The target is a bacterial DUF1579 domain-containing protein: MNTFVDALLSEKPGIIPEEYDWFKKLIGDWDCDYYDELDGKKRHVKGEWIFRRVLEGIGIQDIFIFPSRETRDNNPQPDGEYGTSLRIFNKNDDCYDVVYTCEGIMKRLTFRKEDDRLVGKVLDEESTYWIFSDITDTGFHWEYVIIDKDGTRNLVCEIFGKK

The starting minibinder is: GEEEELREMVREIRREVAEARRAGSKPEDRALYRYLKSLLSQLRTLLVRYKRAKDPERKRKIYIRAAVLMQRHEERVAEAARQ

Structure prediction before any mutation:
Amino acid sequence: MNTFVDALLSEKPGIIPEEYDWFKKLIGDWDCDYYDELDGKKRHVKGEWIFRRVLEGIGIQDIFIFPSRETRDNNPQPDGEYGTSLRIFNKNDDCYDVVYTCEGIMKRLTFRKEDDRLVGKVLDEESTYWIFSDITDTGFHWEYVIIDKDGTRNLVCEIFGKK
Amino acid sequence: GEEEELREMVREIRREVAEARRAGSKPEDRALYRYLKSLLSQLRTLLVRYKRAKDPERKRKIYIRAAVLMQRHEERVAEAARQ
């Protein structure tokens, strides 16, 4: 057993109360379809998103990869990402403190549950949100959204996960 | 117009990202790649916002911000060429 992996991975949510265990259905390995728009045309890229419980159950860590390791040689994307998020339960503010990073990108977020959606506000960016929705045991939807002052919703990209 | 110029900015920087990715296994080449990815991300979000903005004054401000980013990028390239 690798001592680092043994210290990192957890089997249970630790001290996270049931009503705050918002990412539990996301735990696992997801095949992903990433979509955005480049130069007026839809772009579709296959990806991977892997979620695990970490840090004695106080955290969730994920690995996000696009293009996926299986497809990237046949569909290289120069702006591809191989990144990680660490999501830590914050009992004082009833939220998750989150950081995402890959080469050239670092984002800090606060995630809160809004109805059946997990809404991450990107700190340091005006009205910018990362949103998980339609979360089931076999699928989820994720969106990168910017909302203007007049309420106009701007979708930068989206991901559909499936098992 | 402004939208077309924004699209050209995105295309140019994406081209530079691809070139930097192909060139770089050394640390300084990876630094350029990381910088260009960040610039591309910023320009792409500005283009999305430009296309959806309803207010002409807001569209103009978004375009100016993108133009400033490109001006800074061009100066960075020019400075590197002098060294």

All structures and outcomes here are computed predictions, and binding has not been measured.

What happens when the binder's second helix receives the replacement R49W?

It is predicted to be severely damaging. The arginine rests against target I146, whereas the tryptophan variant cannot be placed reliably on the target, perhaps because its broad, rigid ring does not fit. The starting design remains the parent sequence, the best so far, on which the next round builds.

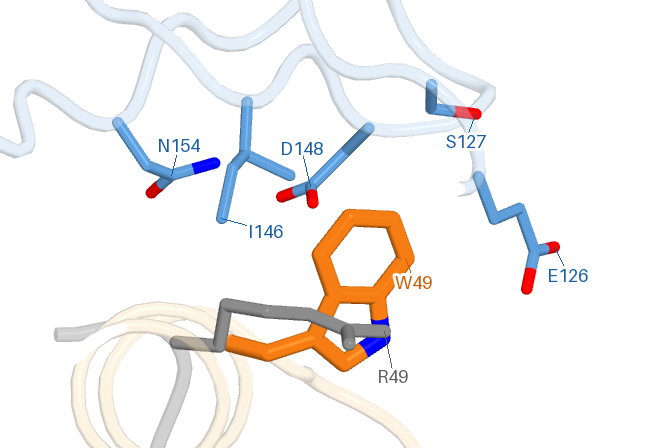
R49W near target I146, with the old side chain gray, the new one orange and target residues blue. Each close-up shows one of several predicted models, with close polar atoms joined by dashes; the discussion ignores those that don't recur across predictions.

How does S38Q, on the same helix, compare?

It is predicted to be tolerated, without gain. Serine only grazes target G104, while glutamine lies against it and hydrogen-bonds to its backbone. The cost of ordering a flexible side chain may offset that bond, and the parent sequence stands.

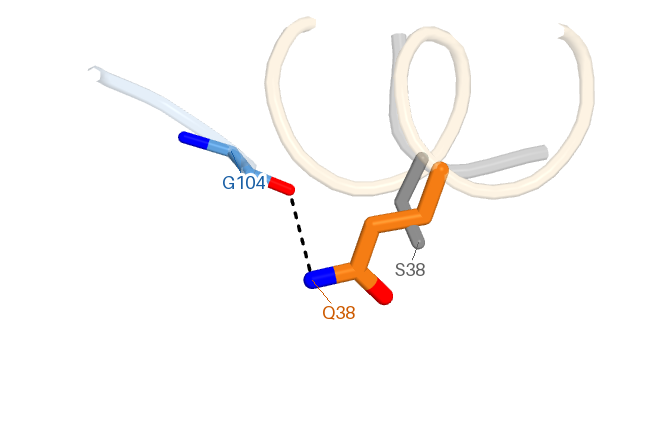
S38Q beside target G104.

What does R44K do in the second helix?

It is computed to be neutral and is not kept. Lysine preserves the salt bridge to target D36 and adds one to D79, but remains near the target's positive R43. Either basic side chain seems to suit these acids.

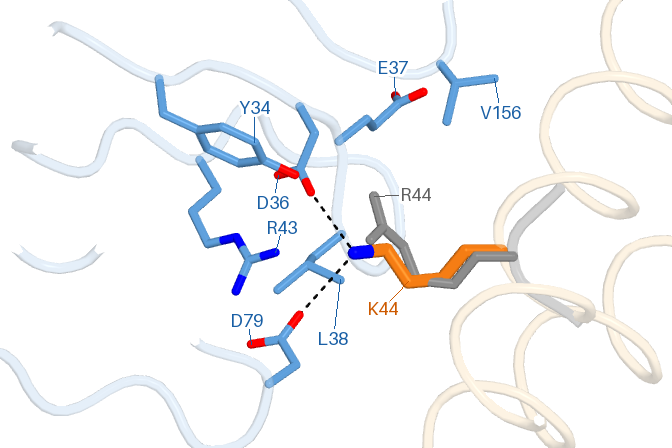
R44K among target D36, R43 and D79.

How does A18Y fare in the first helix?

It is strongly disfavored by the calculation and is dropped. Both residues touch target P78, but binder L40 loses its contact with target D79. The larger side chain may shift how the helices sit on this loop.

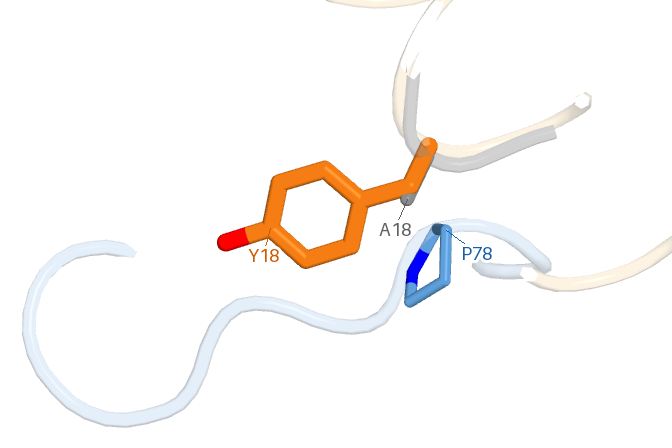
A18Y next to target P78.

What follows from pairing R49P with R52G, late in the second helix?

The design is predicted to bind much more tightly and becomes the parent sequence. Proline maintains the contact with target I146. Binder R52 lies against target N154, whereas glycine only skims D148, T152 and N154, and binder T45 loses touch with target V156. Shedding long side chains may ease the fit against these strands, but the contacts do not explain the gain, and neither replacement can be credited alone.

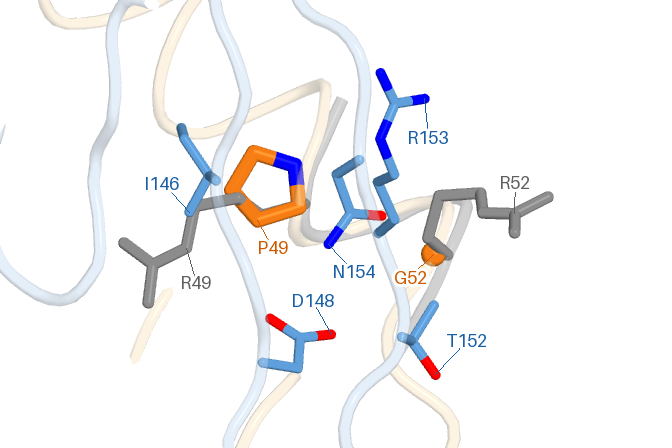
R49P and R52G facing target I146, D148, T152 and N154.

Does R58K, in the third helix, change anything?

The calculation rates it level with the new parent sequence, which stays. A marginal contact with target D148 becomes a salt bridge, possibly too exposed to water to count for much.

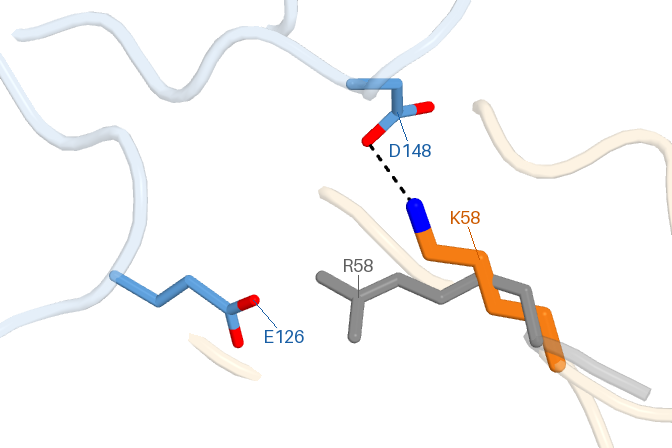
R58K with target E126 and D148.

What comes of A18S?

It is predicted to be tolerated but is not adopted. Serine meets target P78 as alanine does, and binder R34 gains a salt bridge to target E103. Set beside the tyrosine result, this suggests that small size is what matters here.

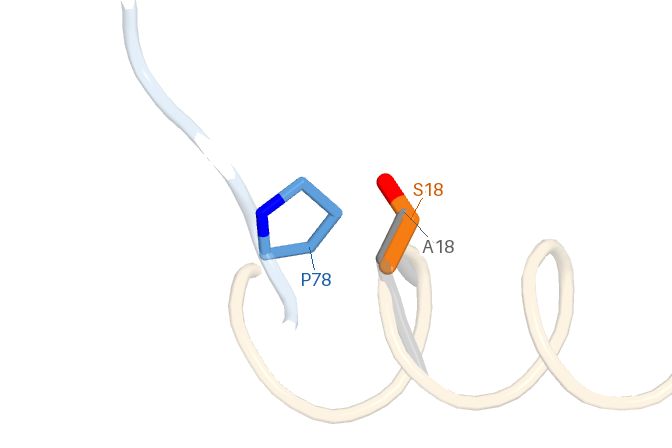
A18S beside target P78.

How do R7K and K37R behave together?

The pair is computed to be neutral and is left behind. In the first helix, position 7 gives up its faint contact with target D39 and G40. In the second, position 37 trades hydrogen bonds to the target backbone at G80 and E103 for one at D79 and a salt bridge to E81. One polar arrangement may simply substitute for another.

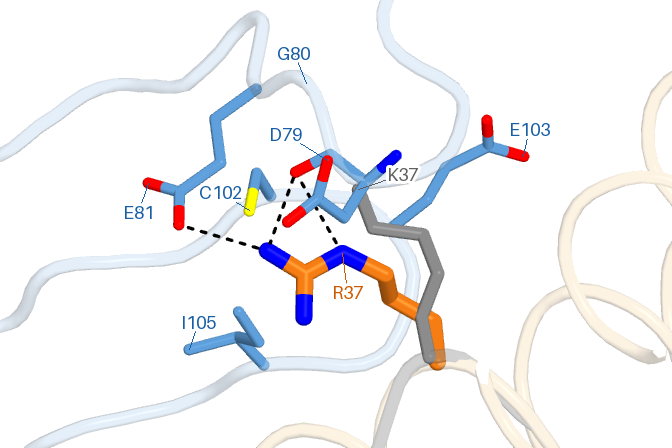
K37R among target D79, G80, E81 and E103.

What about R34Y with K51A, both in the second helix?

This round is predicted to be tolerated, leaving the parent sequence unchanged. Tyrosine extends the contact at position 34 from target E103 to G104, while alanine forfeits the salt bridge to target E37. Either that bridge matters little or the effects cancel.

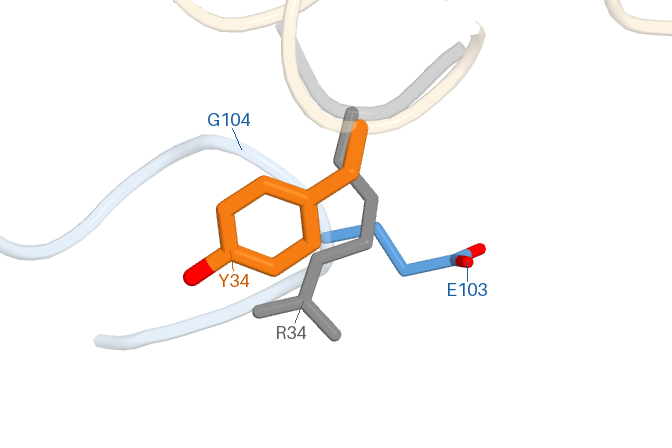
R34Y alongside target E103 and G104.

Where does K37Y combined with K54V lead?

The pair is computed to be highly unfavorable and is discarded. In the parent sequence, K37 hydrogen-bonds to the target backbone at G80 and E103, while the loop residue K54 only brushes target D150 and T152. The variant has no reliable placement. Losing the lysine at 37 is the likelier cause, though the round does not isolate it.

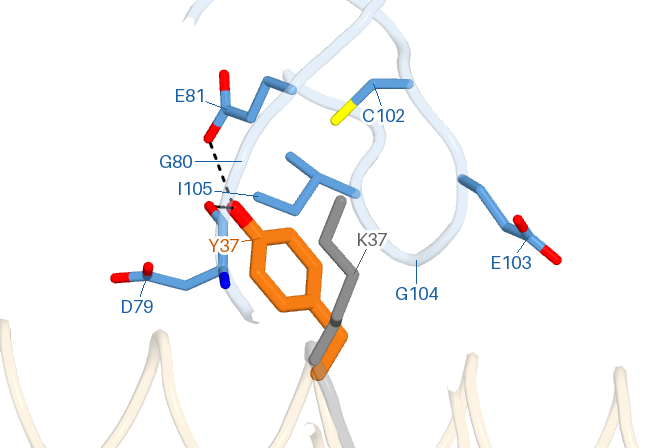
K37Y with target G80, E81 and E103.

What is the effect of R34G?

The calculation finds no real difference, and arginine stays. Its contact with target E103 dwindles to a faint approach to E103 and G104, which suggests that this side chain contributes little.

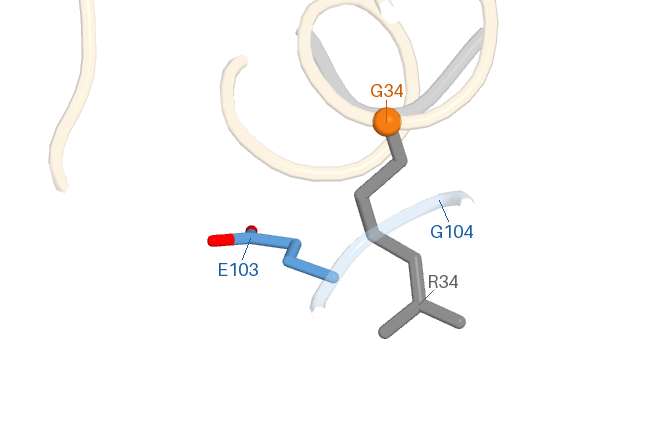
R34G near target E103 and G104.

How is R7N plus R58Y judged?

It is predicted to be tolerated and goes no further. Position 7 remains at the fringe of target D39, while tyrosine turns a glancing contact with target D148 into a fuller one with D148 and K149. Both binder positions appear peripheral.

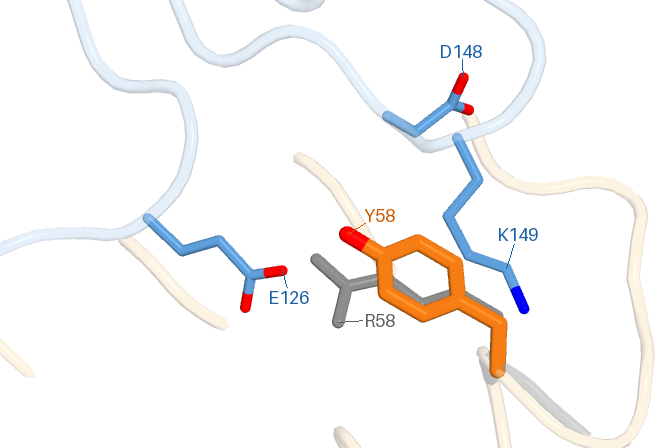
R58Y beside target D148 and K149.

What if the neighbors Y33F and R34Q come together?

The result is computed to be neutral, so neither is retained. Without the hydroxyl, position 33 loses its hydrogen bond to the backbone of target P78 but still touches E103. Glutamine keeps position 34 against target E103 and hydrogen-bonds to it, and binder R21 gains a bond to the backbone of target G80, which may compensate.

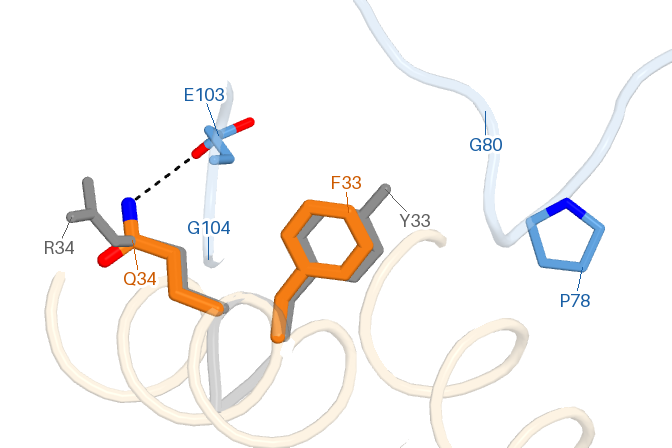
Y33F and R34Q with target P78, G80 and E103.

How does the design respond to R30Y with P49H?

It is predicted to bind more weakly, and the parent sequence holds. Early in the second helix, tyrosine swaps the salt bridge to target E103 for a hydrogen bond and close contact. Histidine, like proline, touches target I146. Binder R34 also leaves target E103, while binder K54 pairs with target D150. The lost charge at 30 or the added bulk at 49 could be responsible.

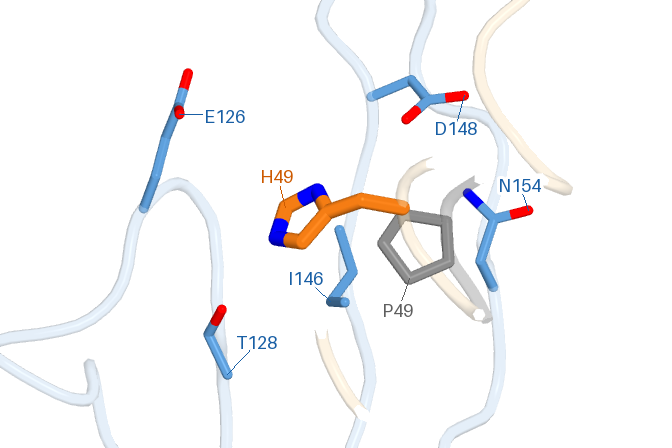
P49H near target I146, D148 and N154.

Does A53Q, in the loop after the second helix, matter?

The calculation is indifferent to it, and it is set aside. Both side chains hardly reach target D148, so the extra length finds no new partner.

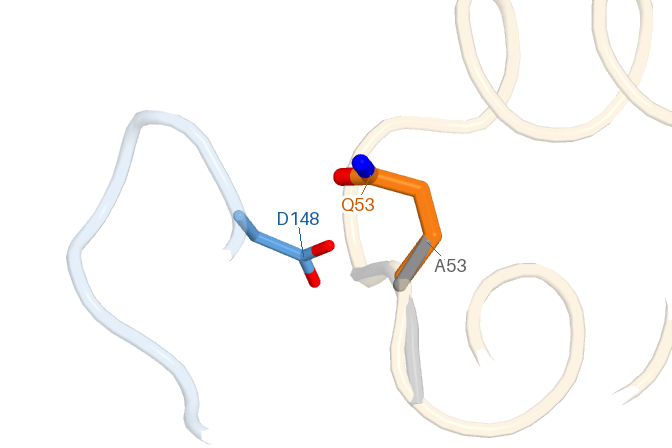
A53Q near target D148.

What results from S38A?

It is predicted to be tolerated but is not carried forward. Alanine, like serine, only skims target G104. Salt bridges appear from binder R34 to target E103 and from binder R58 to target D148, without evident benefit.

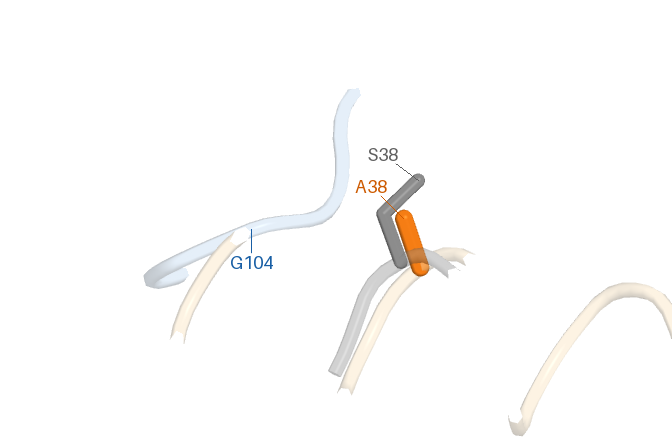
S38A next to target G104.

What does the calculation make of V17L in the first helix?

It is predicted to be advantageous and enters the parent sequence. Valine touches target P78, and the longer leucine reaches D79 too, probably covering this loop more fully. Binder K37 also rearranges, exchanging its backbone hydrogen bonds for a salt bridge to target E81 and contact with G104, which may contribute.

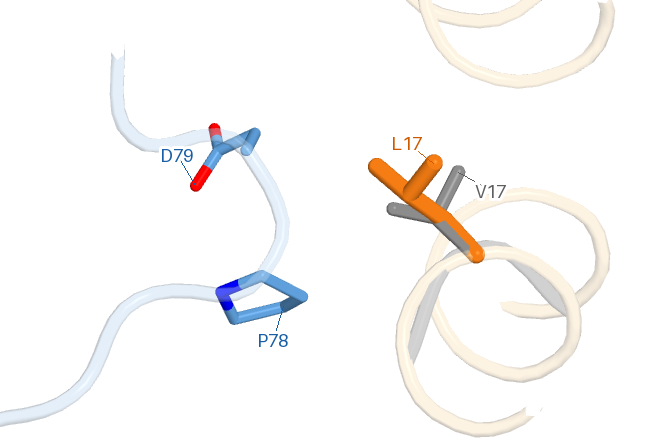
V17L beside target P78 and D79.

How does R30Y fare on its own?

It is disfavored by the calculation and is not kept. The salt bridge to target E103 again gives way to a hydrogen bond and close contact. Binder R34 loses touch with target E103, and binder K37 sits less snugly against target D79 and E81. A positive charge seems preferable here, which may also explain part of the loss seen alongside P49H.

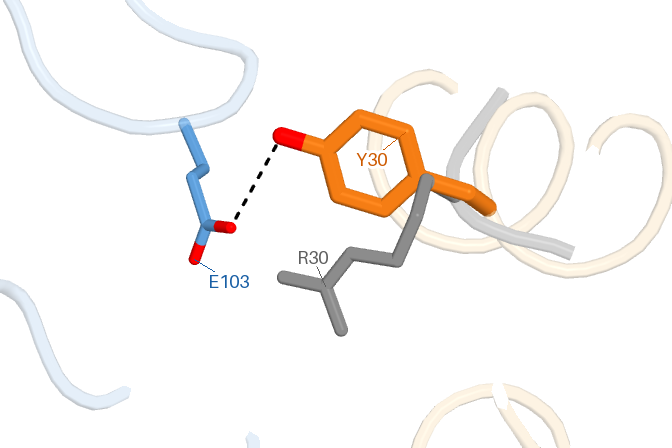
R30Y facing target E103.

The best design overall carries V17L, R49P and R52G. It has a confidently modelled interface and is predicted to bind much more tightly than the start.

Its sequence is: GEEEELREMVREIRRELAEARRAGSKPEDRALYRYLKSLLSQLRTLLVPYKGAKDPERKRKIYIRAAVLMQRHEERVAEAARQ

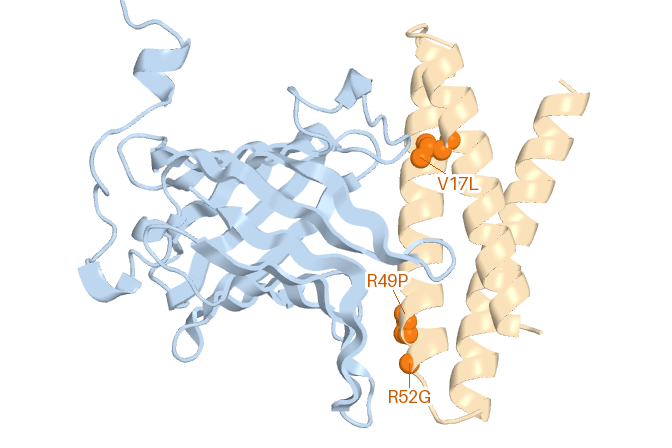
The final complex, with the target pale blue, the binder pale orange and side chains that differ from the start as orange spheres.

What, then, does this target want from a binder?

The predictions favor a close fit around the target's P78 loop, with leucine at binder position 17, a small residue at 18, and hydrogen bonds from binder R14 and R21. Against the target strands bearing I146, N154 and V156, they favor a compact binder surface of T45, V48 and P49, with G52 beside it, although P49 and G52 are supported only as a pair.

Positive binder residues meet the target's acids: R11 with D39, R30 with E103, K37 with E81, and R44 with D36 and D79. Lysine and arginine both appear acceptable at 37 and 44, while the roles of binder positions 11, 14, 21, 45 and 48 rest on modelled contacts alone.

The predictions argue against large aromatic residues at binder positions 18, 30 and 49, and probably at 37. Extra contacts from positions 34, 38 and 58 bring no computed advantage in the variants tried.